Reading the interface of a nanobody against an ESAT-6-like protein

The target, an ESAT-6-like protein from Mycolicibacterium: MVDNSLRVNPDALVDGAQQLKNTHEELTALLTKVAAGQDSLRAVWTGSAASRANSNWSTLHDAFTAHIDQLADHAQDLHTAATAYRDRDQQSQAALDQQM

The starting nanobody: QVQLQESGGGLVQAGGSLRLSCAVSGITRSPSLMYWYRQAPGKQRELVAIISVFGGANYADSAKGRFTISRDNTKNTVYLQMDNLKPEDTAVYYCNAIANRRSYWGQGTQVTVSS

Backbone model:
């Protein structure tokens, strides 16, 4: 078995997970603003340069959303791990409190 | 196979309300982002709202104050509550979800607001 005394600070994991969640939400808000700006531009800008800009935006949008998806996966995994460690710590403390 | 199913569209009088739903199936992890878009006749598709898997909601200016996006991650379902509807809200509303590094689209649901 890998080291049975795996040492982790559950509070630090929770804090890290929260920072990733906050970052994910900030990037989502930024994506919303840029997408709204692109929608406004599409309504008034036409021609070959505009078509090229729309294509470049599509490519960037796809890349952004893929990276944001990866960030959400990491944040969820870290939050799950932090919750599991916190639950084990609470169960251990409850058992100690009840010992004869 | 990932599938998106919109529902809740229909005909409503101006000033009325509708609640749209979009259920995502064929995934193992909740979509990281879920969107509502709409497309009125003769217009380009436009963003209405985005919600993250963590609950943060963001709105286009046209939706602020009248529309509310929400989600239930246990059902992998996103909702759009549309209040104080106006004739200019008439459009096909599309659900879009980001999961597994990929974008998935629903078939759309028609919303018609009569004056």
């Amino acid at each position: 078995m890998v080291d049975n005394s795996l040492r982790v600070n559950p509070d630090a994991l929770v804090d890290g997970a929260q920072q990733l969640k906050n970052t994910h939400e900030e990037l989502t808000a930024l994506l919303t603003k840029v997408a709204a700006g692109q929608d406004s531009l599409r309504a008034v800008w036409t021609g070959s340069a505009a078509s090229r800009a729309n294509s470049n935006w599509s490519t960037l949008h796809d890349a952004f959303t893929a990276h944001i998806d990866q960030l959400a996966d990491h944040a969820q995994d870290l939050h799950t791990a932090a919750t599991a460690y916190r639950d084990r710590d609470q169960q251990s403390q409850a058992a100690l409190d009840q010992q004869m | 196979q990932v599938q998106l199913q919109e529902s809740g569209g229909g005909l409503v009088q101006a000033g009325g309300s509708l609640r749209l739903s979009c259920a995502v199936s064929g995934i193992t992890r909740s979509p990281s982002l879920m969107y509502w878009y709409r497309q009125a006749p003769g217009k380009q598709r436009e963003l209405v709202a985005i919600i993250s898997v963590f609950g943060g909601a963001n709105y286009a200016d046209s939706a602020k104050g009248r529309f509310t996006i929400s989600r239930d991650n246990t059902k992998n379902t996103v909702y759009l509550q549309m209040d104080n509807l106006k004739p200019e809200d008439t459009a096909v509303y599309y659900c879009n979800a980001i999961a597994n590094r990929r974008s998935y689209w629903g078939q759309g649901t028609q919303v018609t607001v009569s004056s």

The site is helical and spans two stretches of the target, K21 to A43 and T65 to D77, with acidic residues at E25, D69, D73 and D77. The nanobody, numbered sequentially along its chain, meets it with all three CDR loops and some framework.

Nothing here is measured in a lab; every structure and effect is a computer prediction. Each step mutates the baseline, the best design so far.

Q: What do S30V in CDR1 and S103G in CDR3 do?

A: Predicted affinity increases, and the pair enters the baseline. Neither position holds a steady target contact before or after. Binder F54 gains packing against target E25, but the contacts offer no clear explanation.

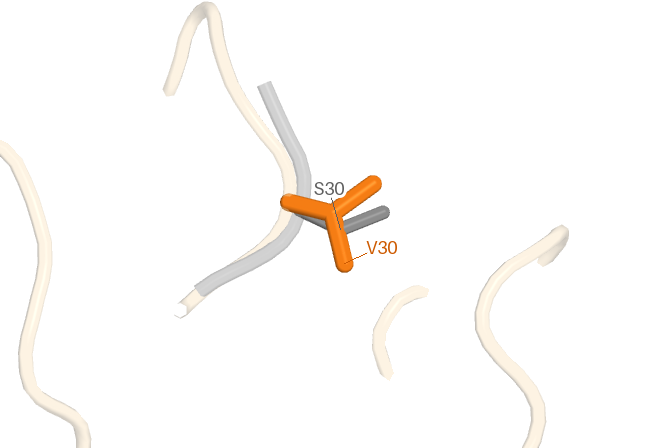
S30V, with no target residue near enough to draw; close-ups show old side chains in gray, new ones in orange and target residues in blue. Here and below, any dashes link polar atoms that lie close in one sampled model; the text goes by what most predictions agree on, which may be fewer bonds.

Q: How about I50L and N58Y in CDR2, with I98F in CDR3?

A: The trio is predicted to weaken binding. Y58 adds hydrogen bonds to target E25, but L50 loses target L31, and F98 trades target D69 for A66. Binder G56 also loses its backbone bond to E25, so the new bonds may come at the expense of existing ones.

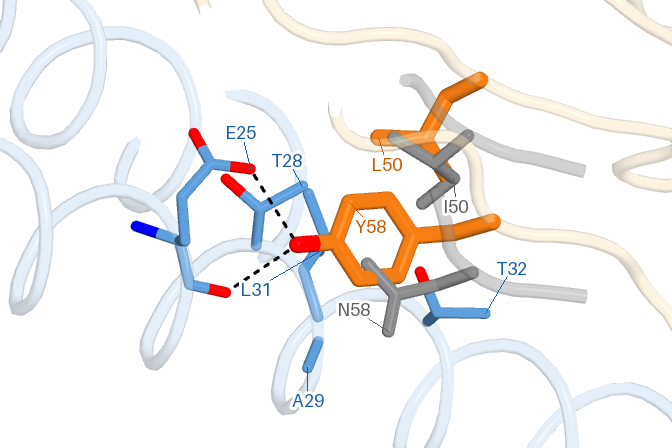
N58Y and I50L with target E25, T28, A29, L31 and T32.

Q: What happens with F54L in CDR2?

A: Predicted affinity decreases sharply. F54 lies against target K21, H24, E25, A72 and Q76, bridging both stretches, and with leucine the model cannot place the nanobody reliably. A broad, flat ring probably covers this patch in a way a smaller, branched side chain cannot.

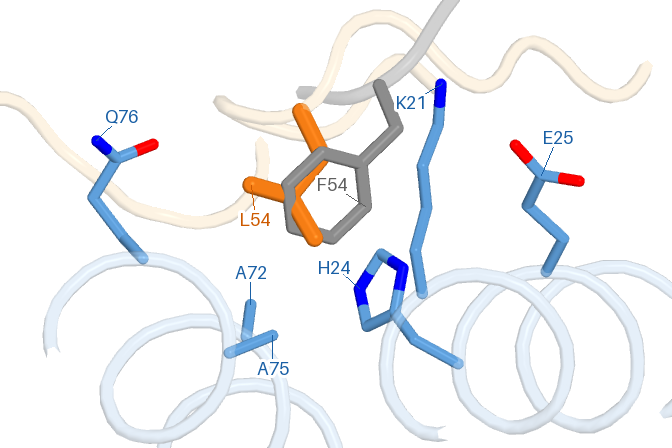
F54L with target K21, H24, E25, A72 and Q76.

Q: What about S32A in CDR1, with R101S and G103S in CDR3?

A: Together they are predicted to be very harmful. Alanine lacks the hydroxyl that bonds S32 to target D69. Serine at 101 gives up salt bridges to target D69 and D73, keeping only a contact with A66, while position 103 stays clear. Losing polar partners for the aspartates is a likely cause.

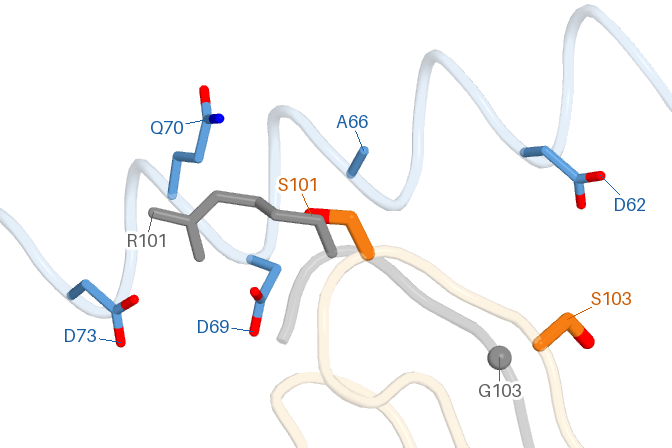
R101S and G103S with target A66, D69, Q70 and D73.

Q: How does I50S fare alone?

A: It is predicted to diminish binding. I50 rests on target T28, L31 and T32, whereas serine offers only a hydrogen bond to T32. That bond apparently cannot repay the lost nonpolar contact.

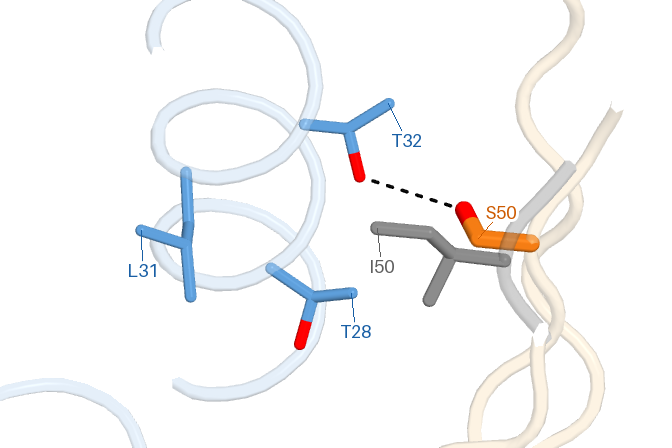
I50S with target T28, L31 and T32.

Q: What do V53I in CDR2 and I98V do?

A: The pair is predicted to be harmless but no help, so the baseline stays. Position 53 only grazes the target either way. V98 keeps target T65 and exchanges D69 for D62, suggesting some latitude here.

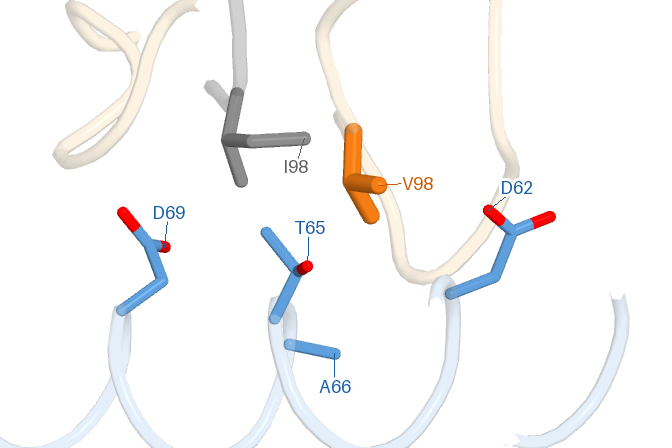
I98V with target D62, T65, A66 and D69.

Q: What does L33N do in CDR1?

A: Predicted affinity decreases. Leucine sits against target T28 and I68, and asparagine replaces that packing with a hydrogen bond to T28. Binder I50 also loses touch with target T32. In these surroundings, the polar trade seems a poor one.

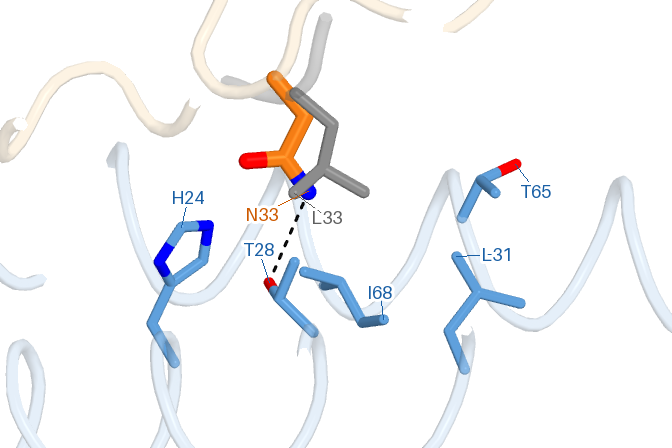
L33N with target H24, T28, L31 and I68.

Q: How about Y35H in CDR1 with G56L in CDR2?

A: They are predicted to weaken binding greatly, leaving no dependable model of the complex. Y35 only brushes target L31, H61 and T65, while G56 bonds to target E25 through its backbone. Leucine might crowd that approach, though either mutation could be responsible.

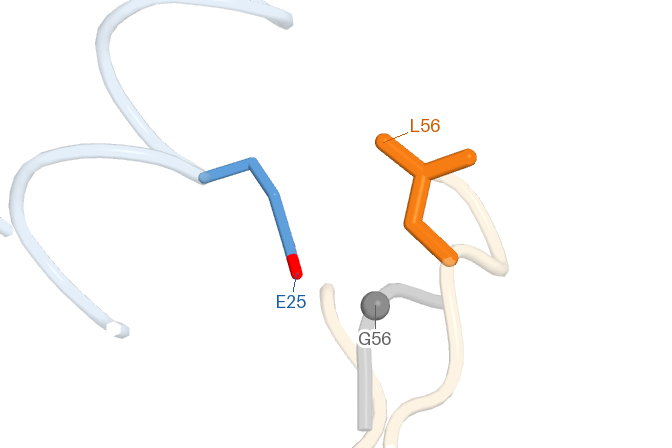
G56L with target E25.

Q: What happens with N58F?

A: It is predicted to boost binding and joins the baseline. Phenylalanine keeps the contacts with target A29 and T32 and reaches T28 too, plausibly covering their methyl groups better. Tyrosine reaches the same residues, but its earlier result is entangled with two other mutations.

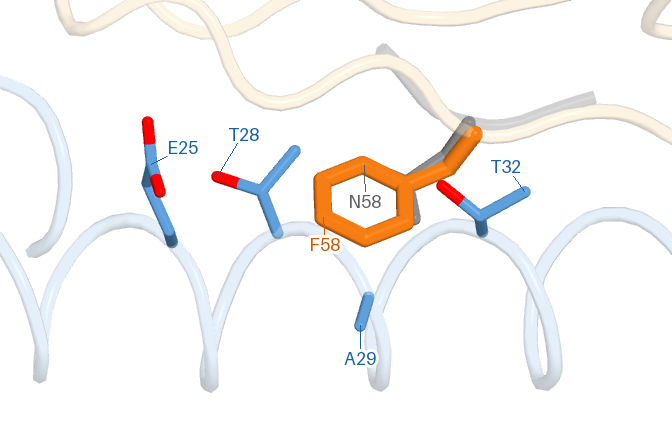
N58F with target E25, T28, A29 and T32.

Q: What about S32A with V53W?

A: Predicted affinity decreases steeply, and the nanobody's placement becomes uncertain. Alanine removes the serine's hydrogen bond to target D69. Tryptophan adds bulk where valine just skims target H24, A72 and Q76, and may not fit. The two effects cannot be separated.

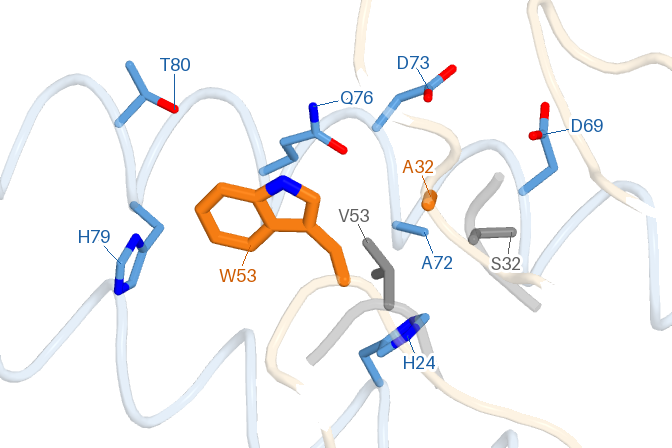
S32A and V53W with target H24, D69, A72 and Q76.

Q: What do V30P, L33N and I50Y do together?

A: They are predicted to strengthen binding, and all three are carried forward. P30 makes no steady contact. N33 both bonds to and rests against target T28, while Y50 covers T28 and T32, letting go of L31. Binder Y35 gains a hydrogen bond to target T32. Since L33N alone is predicted to be harmful, its effect may depend on its neighbours.

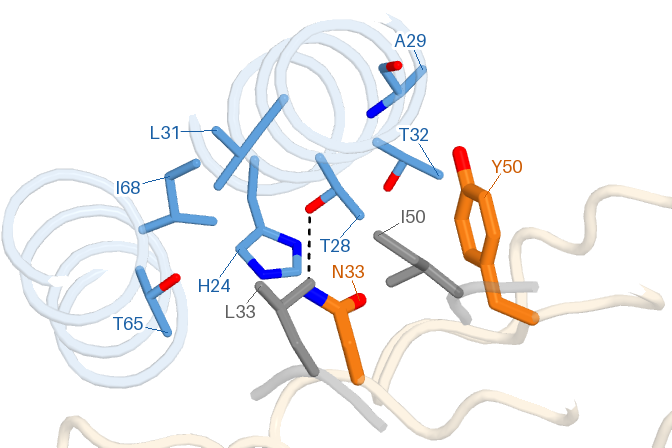
L33N and I50Y with target T28, L31, T32 and I68.

Q: How do S32H and Y50V fare?

A: The pair is predicted to be strongly harmful. H32 trades the serine's bond to target D69 for bonds to D73 and Q76, and V50 loses target T32. The nanobody shifts, and its R29 in CDR1 loses the salt bridge to target D77. The new bonds seem not to offset this rearrangement.

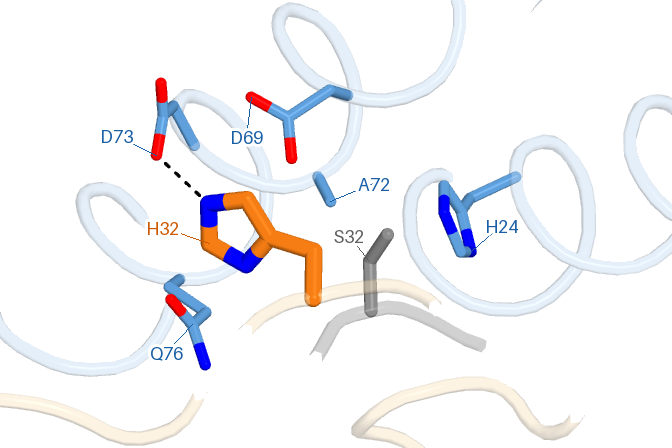
S32H with target D69, A72, D73 and Q76.

Q: What about N33L with I98V?

A: Predicted affinity is about unchanged, and the baseline stands. L33 swaps the hydrogen bond to target T28 for packing on H24 and T28. V98 touches target T65 and D69, as isoleucine does. The asparagine's bond therefore looks dispensable.

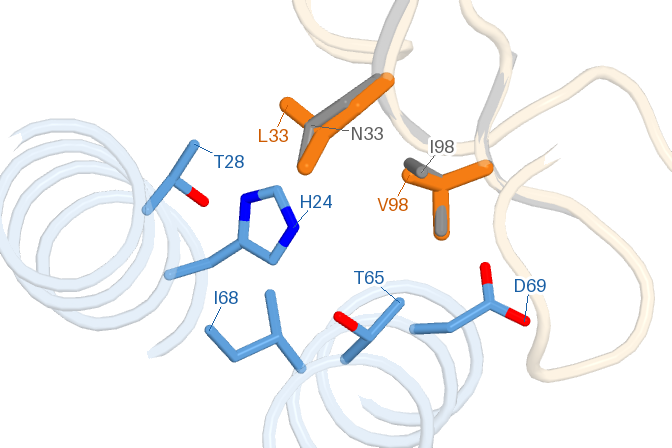
N33L and I98V with target H24, T28, T65 and D69.

Q: What happens with S32R, plus N100R and R101E in CDR3?

A: They are predicted to diminish binding severely, with no trustworthy placement. All three original residues meet target D69, N100 only faintly. Two new arginines might seem suited to an acidic patch, but S32's hydroxyl is gone, and glutamate puts a negative charge where R101 pairs with target D69 and D73. Repulsion and crowding are both plausible.

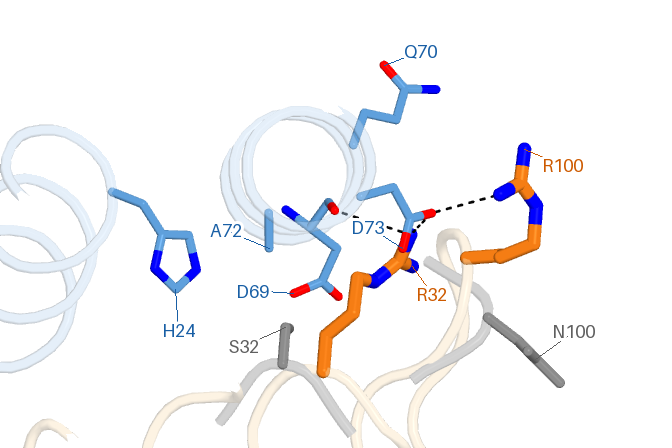
S32R and N100R with target D69, Q70, A72 and D73.

Q: How about Y50I, G56S and R101S?

A: Predicted affinity decreases substantially, and the nanobody shifts. S56 still bonds to target E25, but I50 loses target T32. S101 merely grazes target Q70, without either salt bridge. This echoes the earlier step with R101S, though neither isolates it.

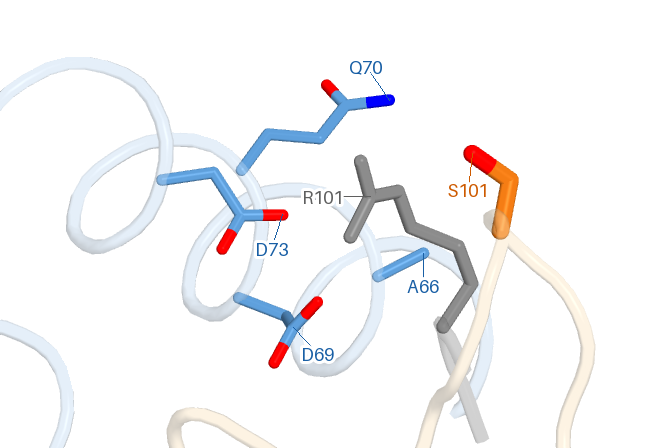
R101S with target A66, D69, Q70 and D73.

Q: What do F54S and R101H do?

A: They are predicted to weaken binding drastically, and the model finds no convincing arrangement. Serine removes the ring that spans target K21, H24, A72, A75 and Q76. Histidine, shorter than arginine and mostly uncharged, is probably a poor partner for target D69 and D73.

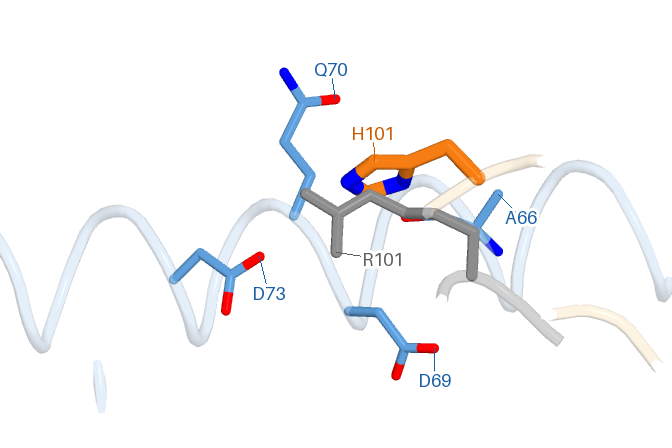
R101H with target A66, D69, Q70 and D73.

Q: What about S32R and Y35H, with A99V in CDR3?

A: The combination is predicted to be very harmful, again without a reliable placement. It replaces two hydrogen-bonding residues, S32 at target D69 and Y35 at target T32, and enlarges A99, which lightly touches D69. Any of these could contribute.

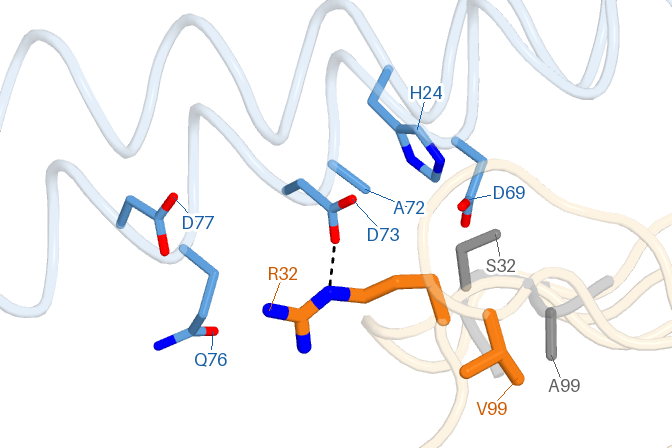
S32R and A99V with target D69, A72 and D73.

The best design comes from step 11 and differs from the start by S30P, L33N, I50Y, N58F and S103G. Its interface is modelled confidently, and its predicted binding is much stronger.

Its sequence: QVQLQESGGGLVQAGGSLRLSCAVSGITRPPSNMYWYRQAPGKQRELVAYISVFGGAFYADSAKGRFTISRDNTKNTVYLQMDNLKPEDTAVYYCNAIANRRGYWGQGTQVTVSS

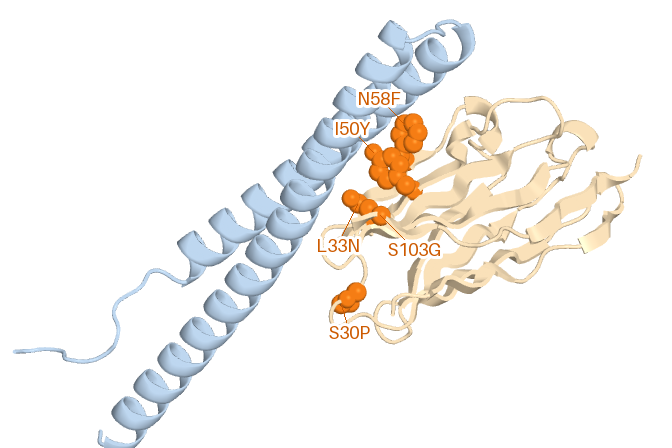
The final complex, with the target pale blue, the binder pale orange and side chains that differ from the start as orange spheres.

So what does this target want? The predictions favor an aromatic ring at binder position 54, across target K21, H24, A72, A75 and Q76. Near target T28 and T32 they favor substantial side chains: phenylalanine rather than asparagine at 58, and isoleucine or, alongside other changes, tyrosine at 50.

At the acidic patch, the favored designs keep binder R101 against target D69 and D73, R29 against D73 and D77, and a small hydroxyl, S32, at D69. They also keep binder Y35 by target T32, and G56 and S52 by target E25. The evidence here is less direct, because R29 and S52 are never mutated and the others never alone. Binder positions 33 and 98 look more forgiving, accepting leucine or asparagine and isoleucine or valine in the final setting.

The predictions argue against shrinking F54, trading packing at 50 for one hydrogen bond, or removing the charge at 101. Extra positive charge nearby shows no sign of substituting for an arginine that is already well placed.